User: My starting design is a minibinder against the ribonuclease VapC from Pseudomonadota.

Target: MFYLDTSFVTPLLLTEPSSTDVEAYLGQLPAGSLYISHWTALELASVVAREVRMKRLSVVHANTVLVEFDSLVTDSLNVLMPTIGDFGLAREYVEHFAAGLRGGDALHLAIAANHGARKILTLDAGFIAAGNQLKLPVTRGIKP

Starting design: DERRRERERELERLRERLRELREQYAEAKRRRAERGDGDDDEDDEEIEYLKEQKMRTFFKILRVLRELL

How does it sit on the target?

Advisor: All structures and binding outcomes here are computed, not measured. The binder's second helix lays Phe58, Phe59 and Leu62 on a patch that includes target Leu12, Leu13 and Leu72. Binder Arg63 and Arg66 form salt bridges with target Glu23, while Arg15 and Arg22, from the first helix, pair with target Glu68 and Asp75.

User: Is Arg22→Asn with Lys51→Trp and Met55→Arg a gain or a loss for binding?

Advisor: Arg22 pairs with target Asp75, while Lys51 and Met55, on the second helix, rest against target Ala31 and Ser76. The prediction is a large loss. Trp51 touches target Ala31, Gly32 and Ser76, and Arg55 hydrogen-bonds to the nearby target backbone, but Asn22 hardly reaches Asp75. The lost salt bridge may contribute, though no mutation is isolated.

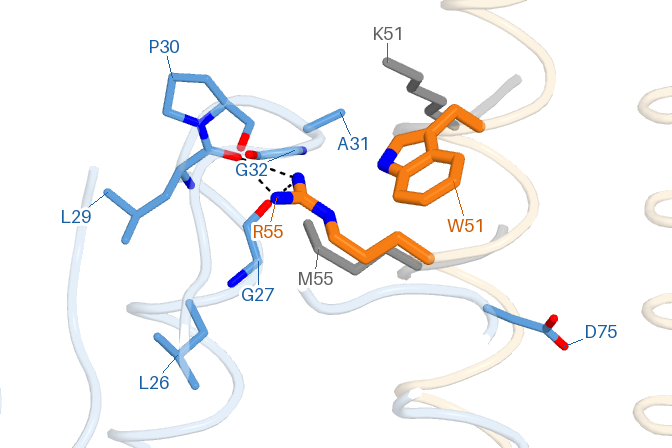
Met55→Arg and Lys51→Trp near target Gly27, Pro30 and Ala31, with old side chains gray, new ones orange and target residues blue. Throughout, dashed lines are the polar contacts of just the one model drawn; the text follows the consensus of the predictions, so the two can differ.

User: Do Arg15→Gly, Glu52→Ala and Arg63→Asn improve or worsen binding?

Advisor: The arginines pair with target Glu68 and Glu23, and second-helix Glu52 grazes target Ala31. Together the mutations greatly worsen predicted binding, leaving no reliable placement for the binder. Removing two salt bridges is a plausible cause, and glycine may also loosen the first helix.

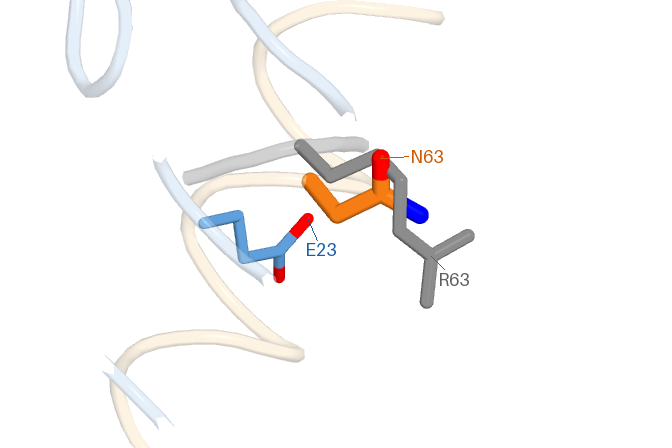
Arg63→Asn beside target Glu23.

User: Does combining Phe59→Val, Leu62→Val and Arg66→Lys improve binding, or is it a liability?

Advisor: Phe59 and Leu62 cover the target's leucine patch, and Arg66 bonds to target Glu23 and the backbone of Pro11 and Leu12. The combination is predicted to be a severe liability, with no dependable bound arrangement. Valines probably underfill the patch, and lysine is unlikely to reproduce arginine's spread of hydrogen bonds.

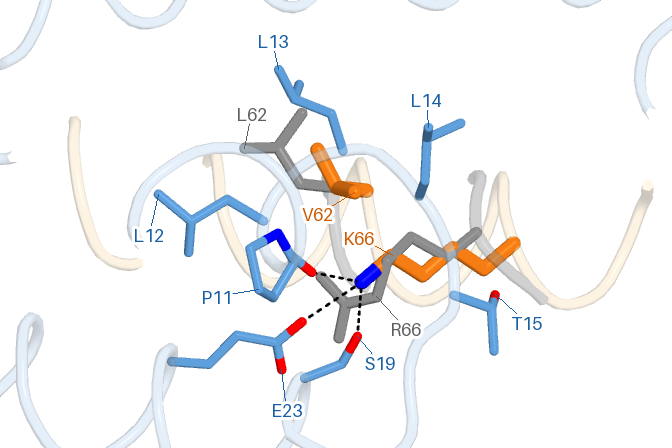
Arg66→Lys and Leu62→Val near target Pro11, Leu12, Leu13 and Glu23.

User: Is Glu48→Arg a gain or a loss?

Advisor: Glu48, on the second helix, has no lasting contact with the target. The mutation is a predicted gain, and this design becomes the parent sequence. Arg48 makes no lasting contact either, so contacts don't explain the result. The charge reversal might suit the target's acidic surface from a distance.

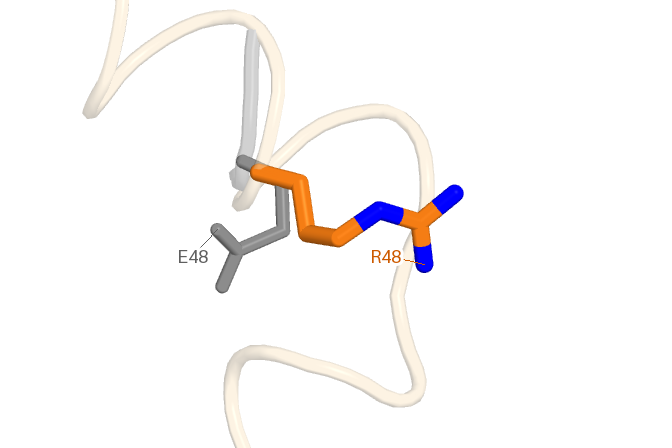
Glu48→Arg, with no target residue close enough to draw.

User: Can you tell me whether Lys51→His improves or worsens binding?

Advisor: Lys51 lies against target Ala31. Histidine sharply worsens predicted binding. It still touches Ala31, but binder Met55, Arg56 and Phe59 lose contacts with target Ala31, Gly27 and Leu72, respectively. A rigid ring in place of a flexible chain may disturb how the helix sits.

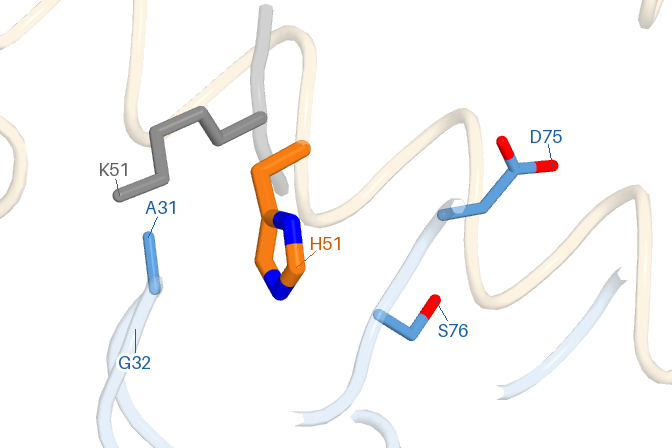
Lys51→His near target Ala31, Gly32, Asp75 and Ser76.

User: Do Glu52→Asp, Arg63→Glu and Arg66→Gln improve binding, or are they a liability?

Advisor: In the parent sequence, Glu52 touches target Ala31 and both arginines pair with target Glu23. The set is a major predicted liability, and the binder finds no convincing position. Removing both positive partners of Glu23 and putting a negative charge nearby probably turns attraction into repulsion.

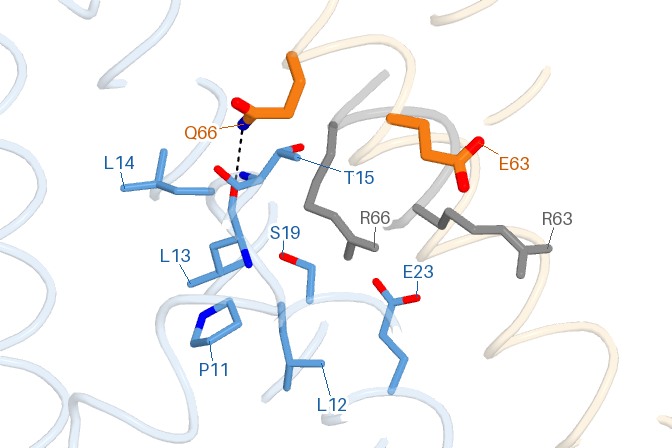
Arg66→Gln and Arg63→Glu near target Leu12, Leu13 and Glu23.

User: Would Met55→Val be a gain or a loss?

Advisor: Met55 spans target Ala31 and Ser76. Seemingly a large loss, as modelled. Val55 keeps only the Ser76 contact. Its short, branched side chain probably lacks the reach to fill this space, and valine is also less suited to a helix.

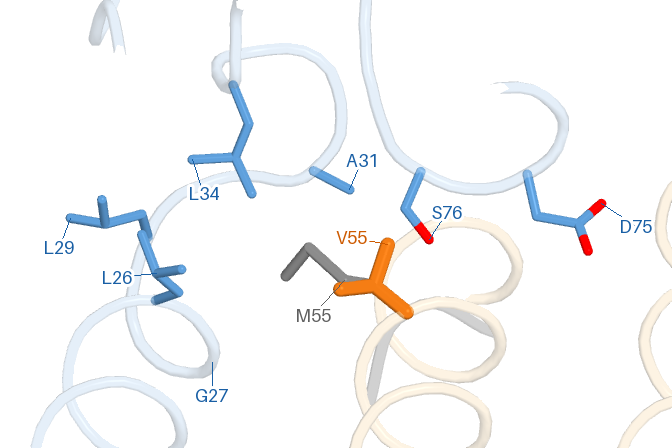
Met55→Val near target Ala31, Leu34 and Ser76.

User: Does Leu62→Lys improve or worsen binding?

Advisor: Leu62 nestles among target Leu12, Leu13, Glu68 and Leu72. Lysine makes predicted binding much worse. It trades that packing for a salt bridge with Glu68, the binder shifts, and binder Arg15 loses its own bridge to Glu68. A charge appears to be a poor substitute for covering the leucines.

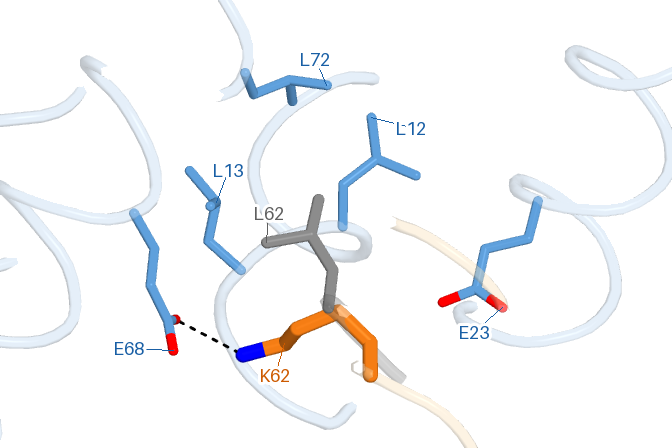
Leu62→Lys among target Leu12, Leu13, Glu68 and Leu72.

User: Is Arg56→Val an improvement or a liability?

Advisor: Arg56, on the second helix, hydrogen-bonds to the backbone of target Gly27. The mutation is neither; it's predicted to be neutral and isn't kept. Valine makes no persistent target contact, which suggests that this hydrogen bond contributes little.

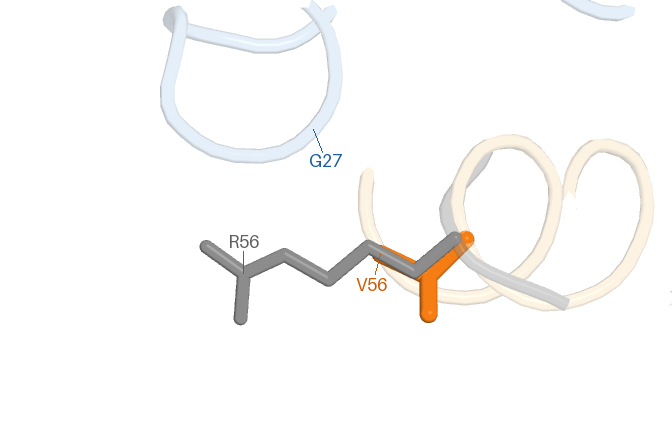
Arg56→Val beside target Gly27.

User: Is Glu52→Ala alone a gain or a loss?

Advisor: Glu52 rests on target Ala31. The prediction is a wash, so the parent sequence stays. Alanine only grazes Ala31, while binder Met55 gains contact with target Gly27. Glutamate seems dispensable, which points to the arginine mutations as the trouble in the earlier design containing Ala52.

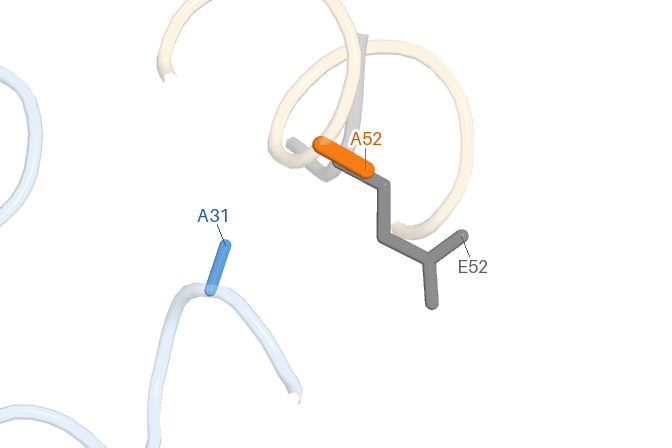
Glu52→Ala beside target Ala31.

User: Does Leu69→Gln improve or worsen binding?

Advisor: Leu69, at the binder's tail, leans on target His61. Predicted binding looks about the same, and leucine stays. Glutamine keeps the contact and adds a hydrogen bond to His61, which may only repay the cost of drawing a polar group out of water.

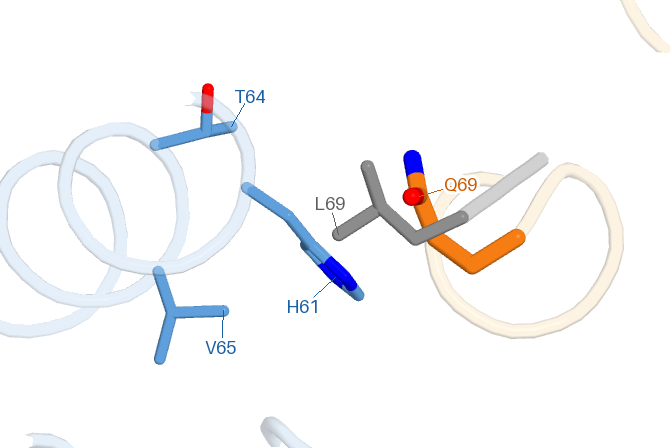
Leu69→Gln near target His61, Thr64 and Val65.

User: Does Arg66→Pro improve binding, or is it a liability?

Advisor: Arg66, late in the second helix, hydrogen-bonds to the backbone of target Pro11 and Leu12, lies along target Leu12, Leu13 and Leu14, and pairs with target Glu23. Proline is predicted to be a serious liability, and no trustworthy bound position emerges. It has neither the charge nor the hydrogen-bond donors for those interactions, and it probably distorts the end of the helix too.

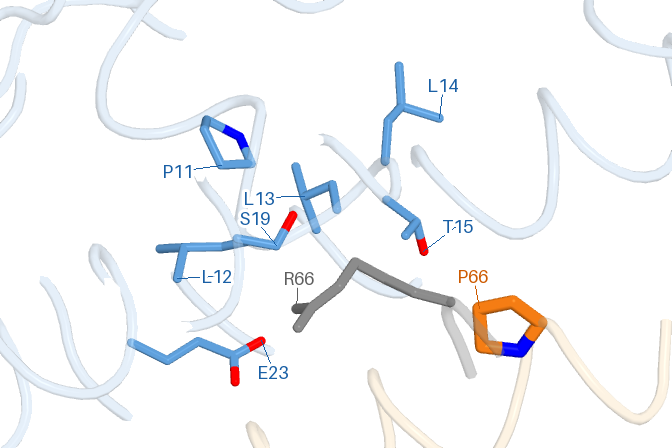
Arg66→Pro near target Pro11, Leu12, Leu13, Leu14 and Glu23.

User: Is Glu52→Gln a gain or a loss, in your view?

Advisor: Glu52 touches just target Ala31. Glutamine is a predicted gain and joins Arg48 in the parent sequence. It hydrogen-bonds to the backbone of target Gly27, Leu29 and Ala31 and lies against Pro30. Its amide can donate hydrogen bonds to backbone carbonyls, which neither glutamate nor alanine side chains can do, and that likely explains the gain.

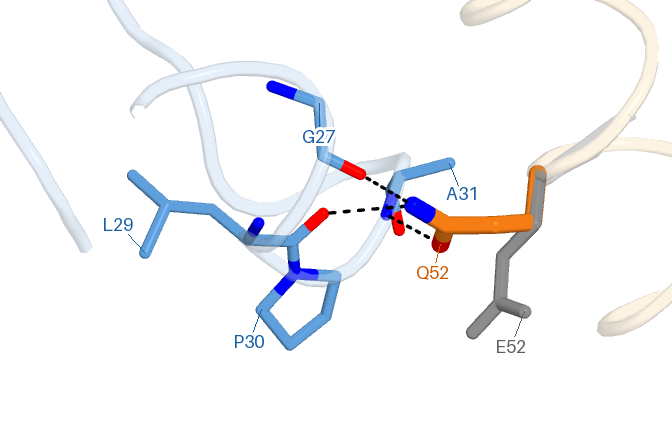
Glu52→Gln near target Gly27, Leu29, Pro30 and Ala31.

User: With Gln52 in place, does Lys51→His improve or worsen binding?

Advisor: Lys51 still rests against target Ala31. Histidine again makes predicted binding much worse. It keeps that contact, but its neighbor Gln52 loses all its hydrogen bonds to the target backbone. As before, the cost seems to fall on other binder residues, which suggests that position 51 helps set how this stretch of helix meets the target.

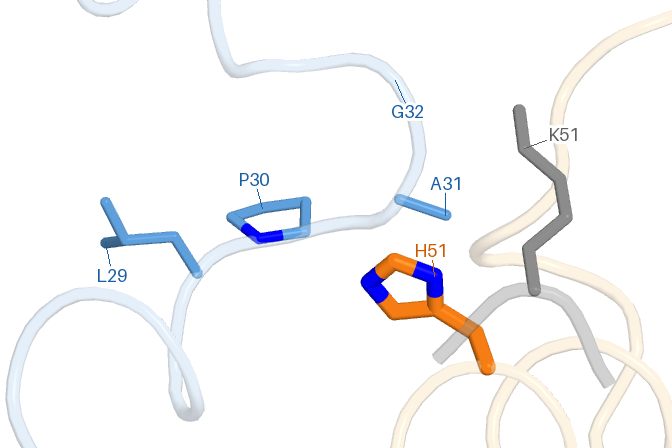
Lys51→His near target Leu29, Pro30, Ala31 and Gly32.

User: Does Arg63→Gln improve binding, or is it a liability?

Advisor: Arg63 lies against target Glu23 and forms a salt bridge with it. The mutation is a predicted liability. Gln63 only brushes Glu23, and binder Arg66 loses its hydrogen bond to target Pro11, although binder Leu69 picks up target Thr64. A shorter, neutral side chain apparently cannot replace the charge pairing, even with Arg66 still close by.

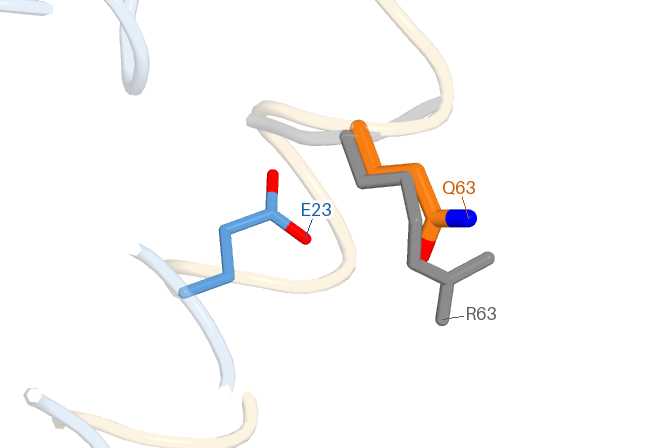
Arg63→Gln beside target Glu23.

User: Would Lys51→Tyr be a gain or a loss?

Advisor: Lys51's partner in the parent sequence remains target Ala31. Tyrosine is a loss, as modelled. It too touches Ala31, and binder Lys54 gains a hydrogen bond to the backbone of target Asp75, but Gln52 again loses its backbone bonds. This fits the idea that a ring at position 51 keeps neighboring residues from settling against the target.

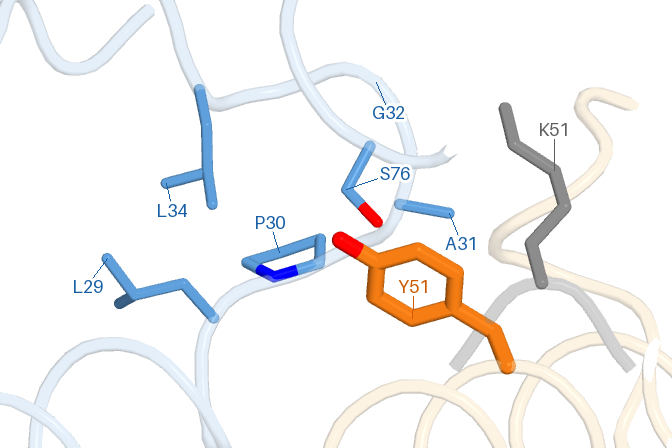
Lys51→Tyr near target Pro30, Ala31, Gly32 and Ser76.

User: Do Arg56→Trp, Phe58→Ala and Leu69→Met together improve or worsen binding?

Advisor: Arg56 touches target Gly27 and hydrogen-bonds to its backbone, Phe58 covers target Ser71 and Leu72, and Leu69 meets target His61. The set improves predicted binding, and all three mutations enter the parent sequence. Trp56 keeps the hydrogen bond to Gly27, Ala58 retains only Leu72, and Met69 reaches across target His61, Thr64 and Val65. Binder Lys54 gains a salt bridge with target Asp75, while Gln52 gives up its bond to Gly27. Methionine's longer reach may help, and removing the phenylalanine ring may make room for Lys54, but no single mutation can take the credit.

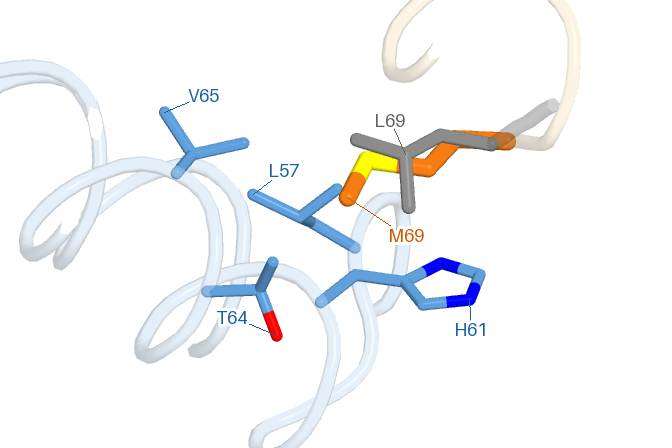
Leu69→Met near target Leu57, His61, Thr64 and Val65.

User: Do Leu18→Ile, Gln52→Asn and Lys54→Arg improve binding, or are they a liability?

Advisor: Leu18, on the first helix, grazes target Asp75. Gln52 bonds to the backbone of target Leu29 and Ala31 and rests on Pro30, while second-helix Lys54 holds both the side chain and the backbone of Asp75. The set is a predicted liability, so the parent sequence stays. Ile18 and Arg54 reproduce the old contacts, and binder Trp56 gains packing against target Gly27, but Asn52 keeps only the bond to Ala31. Asparagine is one carbon shorter than glutamine, so lost reach is a plausible cause, though it isn't tested alone.

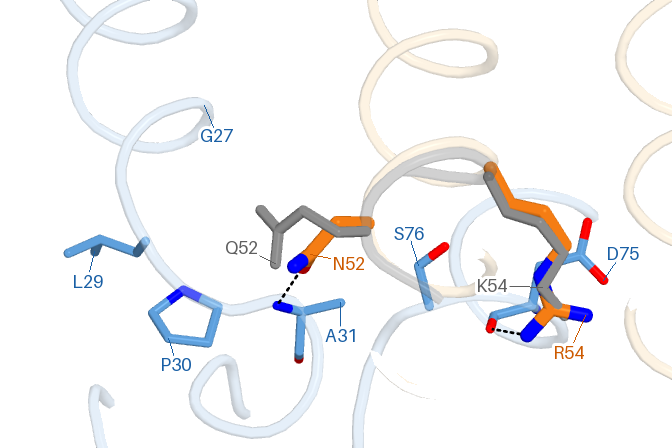
Gln52→Asn and Lys54→Arg near target Leu29, Pro30, Ala31 and Asp75.

User: Which design is best overall?

Advisor: The one carrying Glu48→Arg, Glu52→Gln, Arg56→Trp, Phe58→Ala and Leu69→Met. Its predicted binding is far better than that of the starting design, and its interface is modelled with confidence.

Final design: DERRRERERELERLRERLRELREQYAEAKRRRAERGDGDDDEDDEEIRYLKQQKMWTAFKILRVLRELM

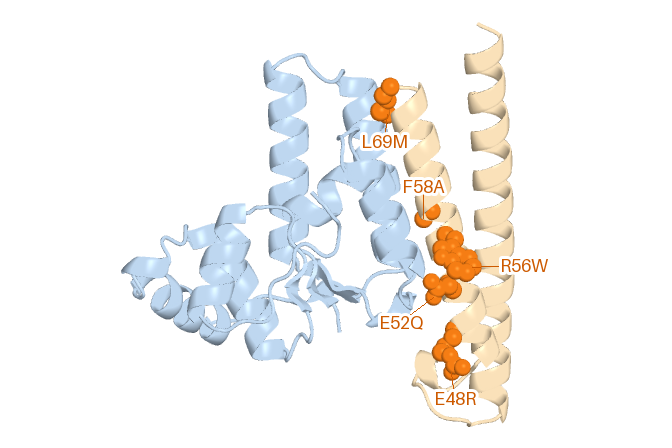
The whole final complex, with the target pale blue, the binder pale orange and the side chains that differ from the start as orange spheres.

User: What does this target want from a binder?

Advisor: The predictions favor a helix with a nonpolar center and positive charges around it. Binder Phe59 and Leu62 cover the target's leucine patch, and Met55 supplies the length to span target Ala31 and Ser76. Binder Arg63 and Arg66 pair with target Glu23, Arg15 with target Glu68, and Arg22 and Lys54 with target Asp75, although only the first two of these were mutated alone.

At the edges, the predictions favor glutamine at binder position 52, long enough to hydrogen-bond to the target backbone around Pro30, with a flexible lysine beside it at 51 and arginine over glutamate at 48. Positions 56 and 69 look more tolerant, and 58 can be small, at least alongside Trp56 and Met69.

They disfavor rings at 51, a short branched side chain at 55, a charge in place of Leu62, proline at 66 and the removal of the arginines facing target Glu23. They also suggest judging a new hydrogen bond or salt bridge by what it displaces, including the contacts of neighboring residues.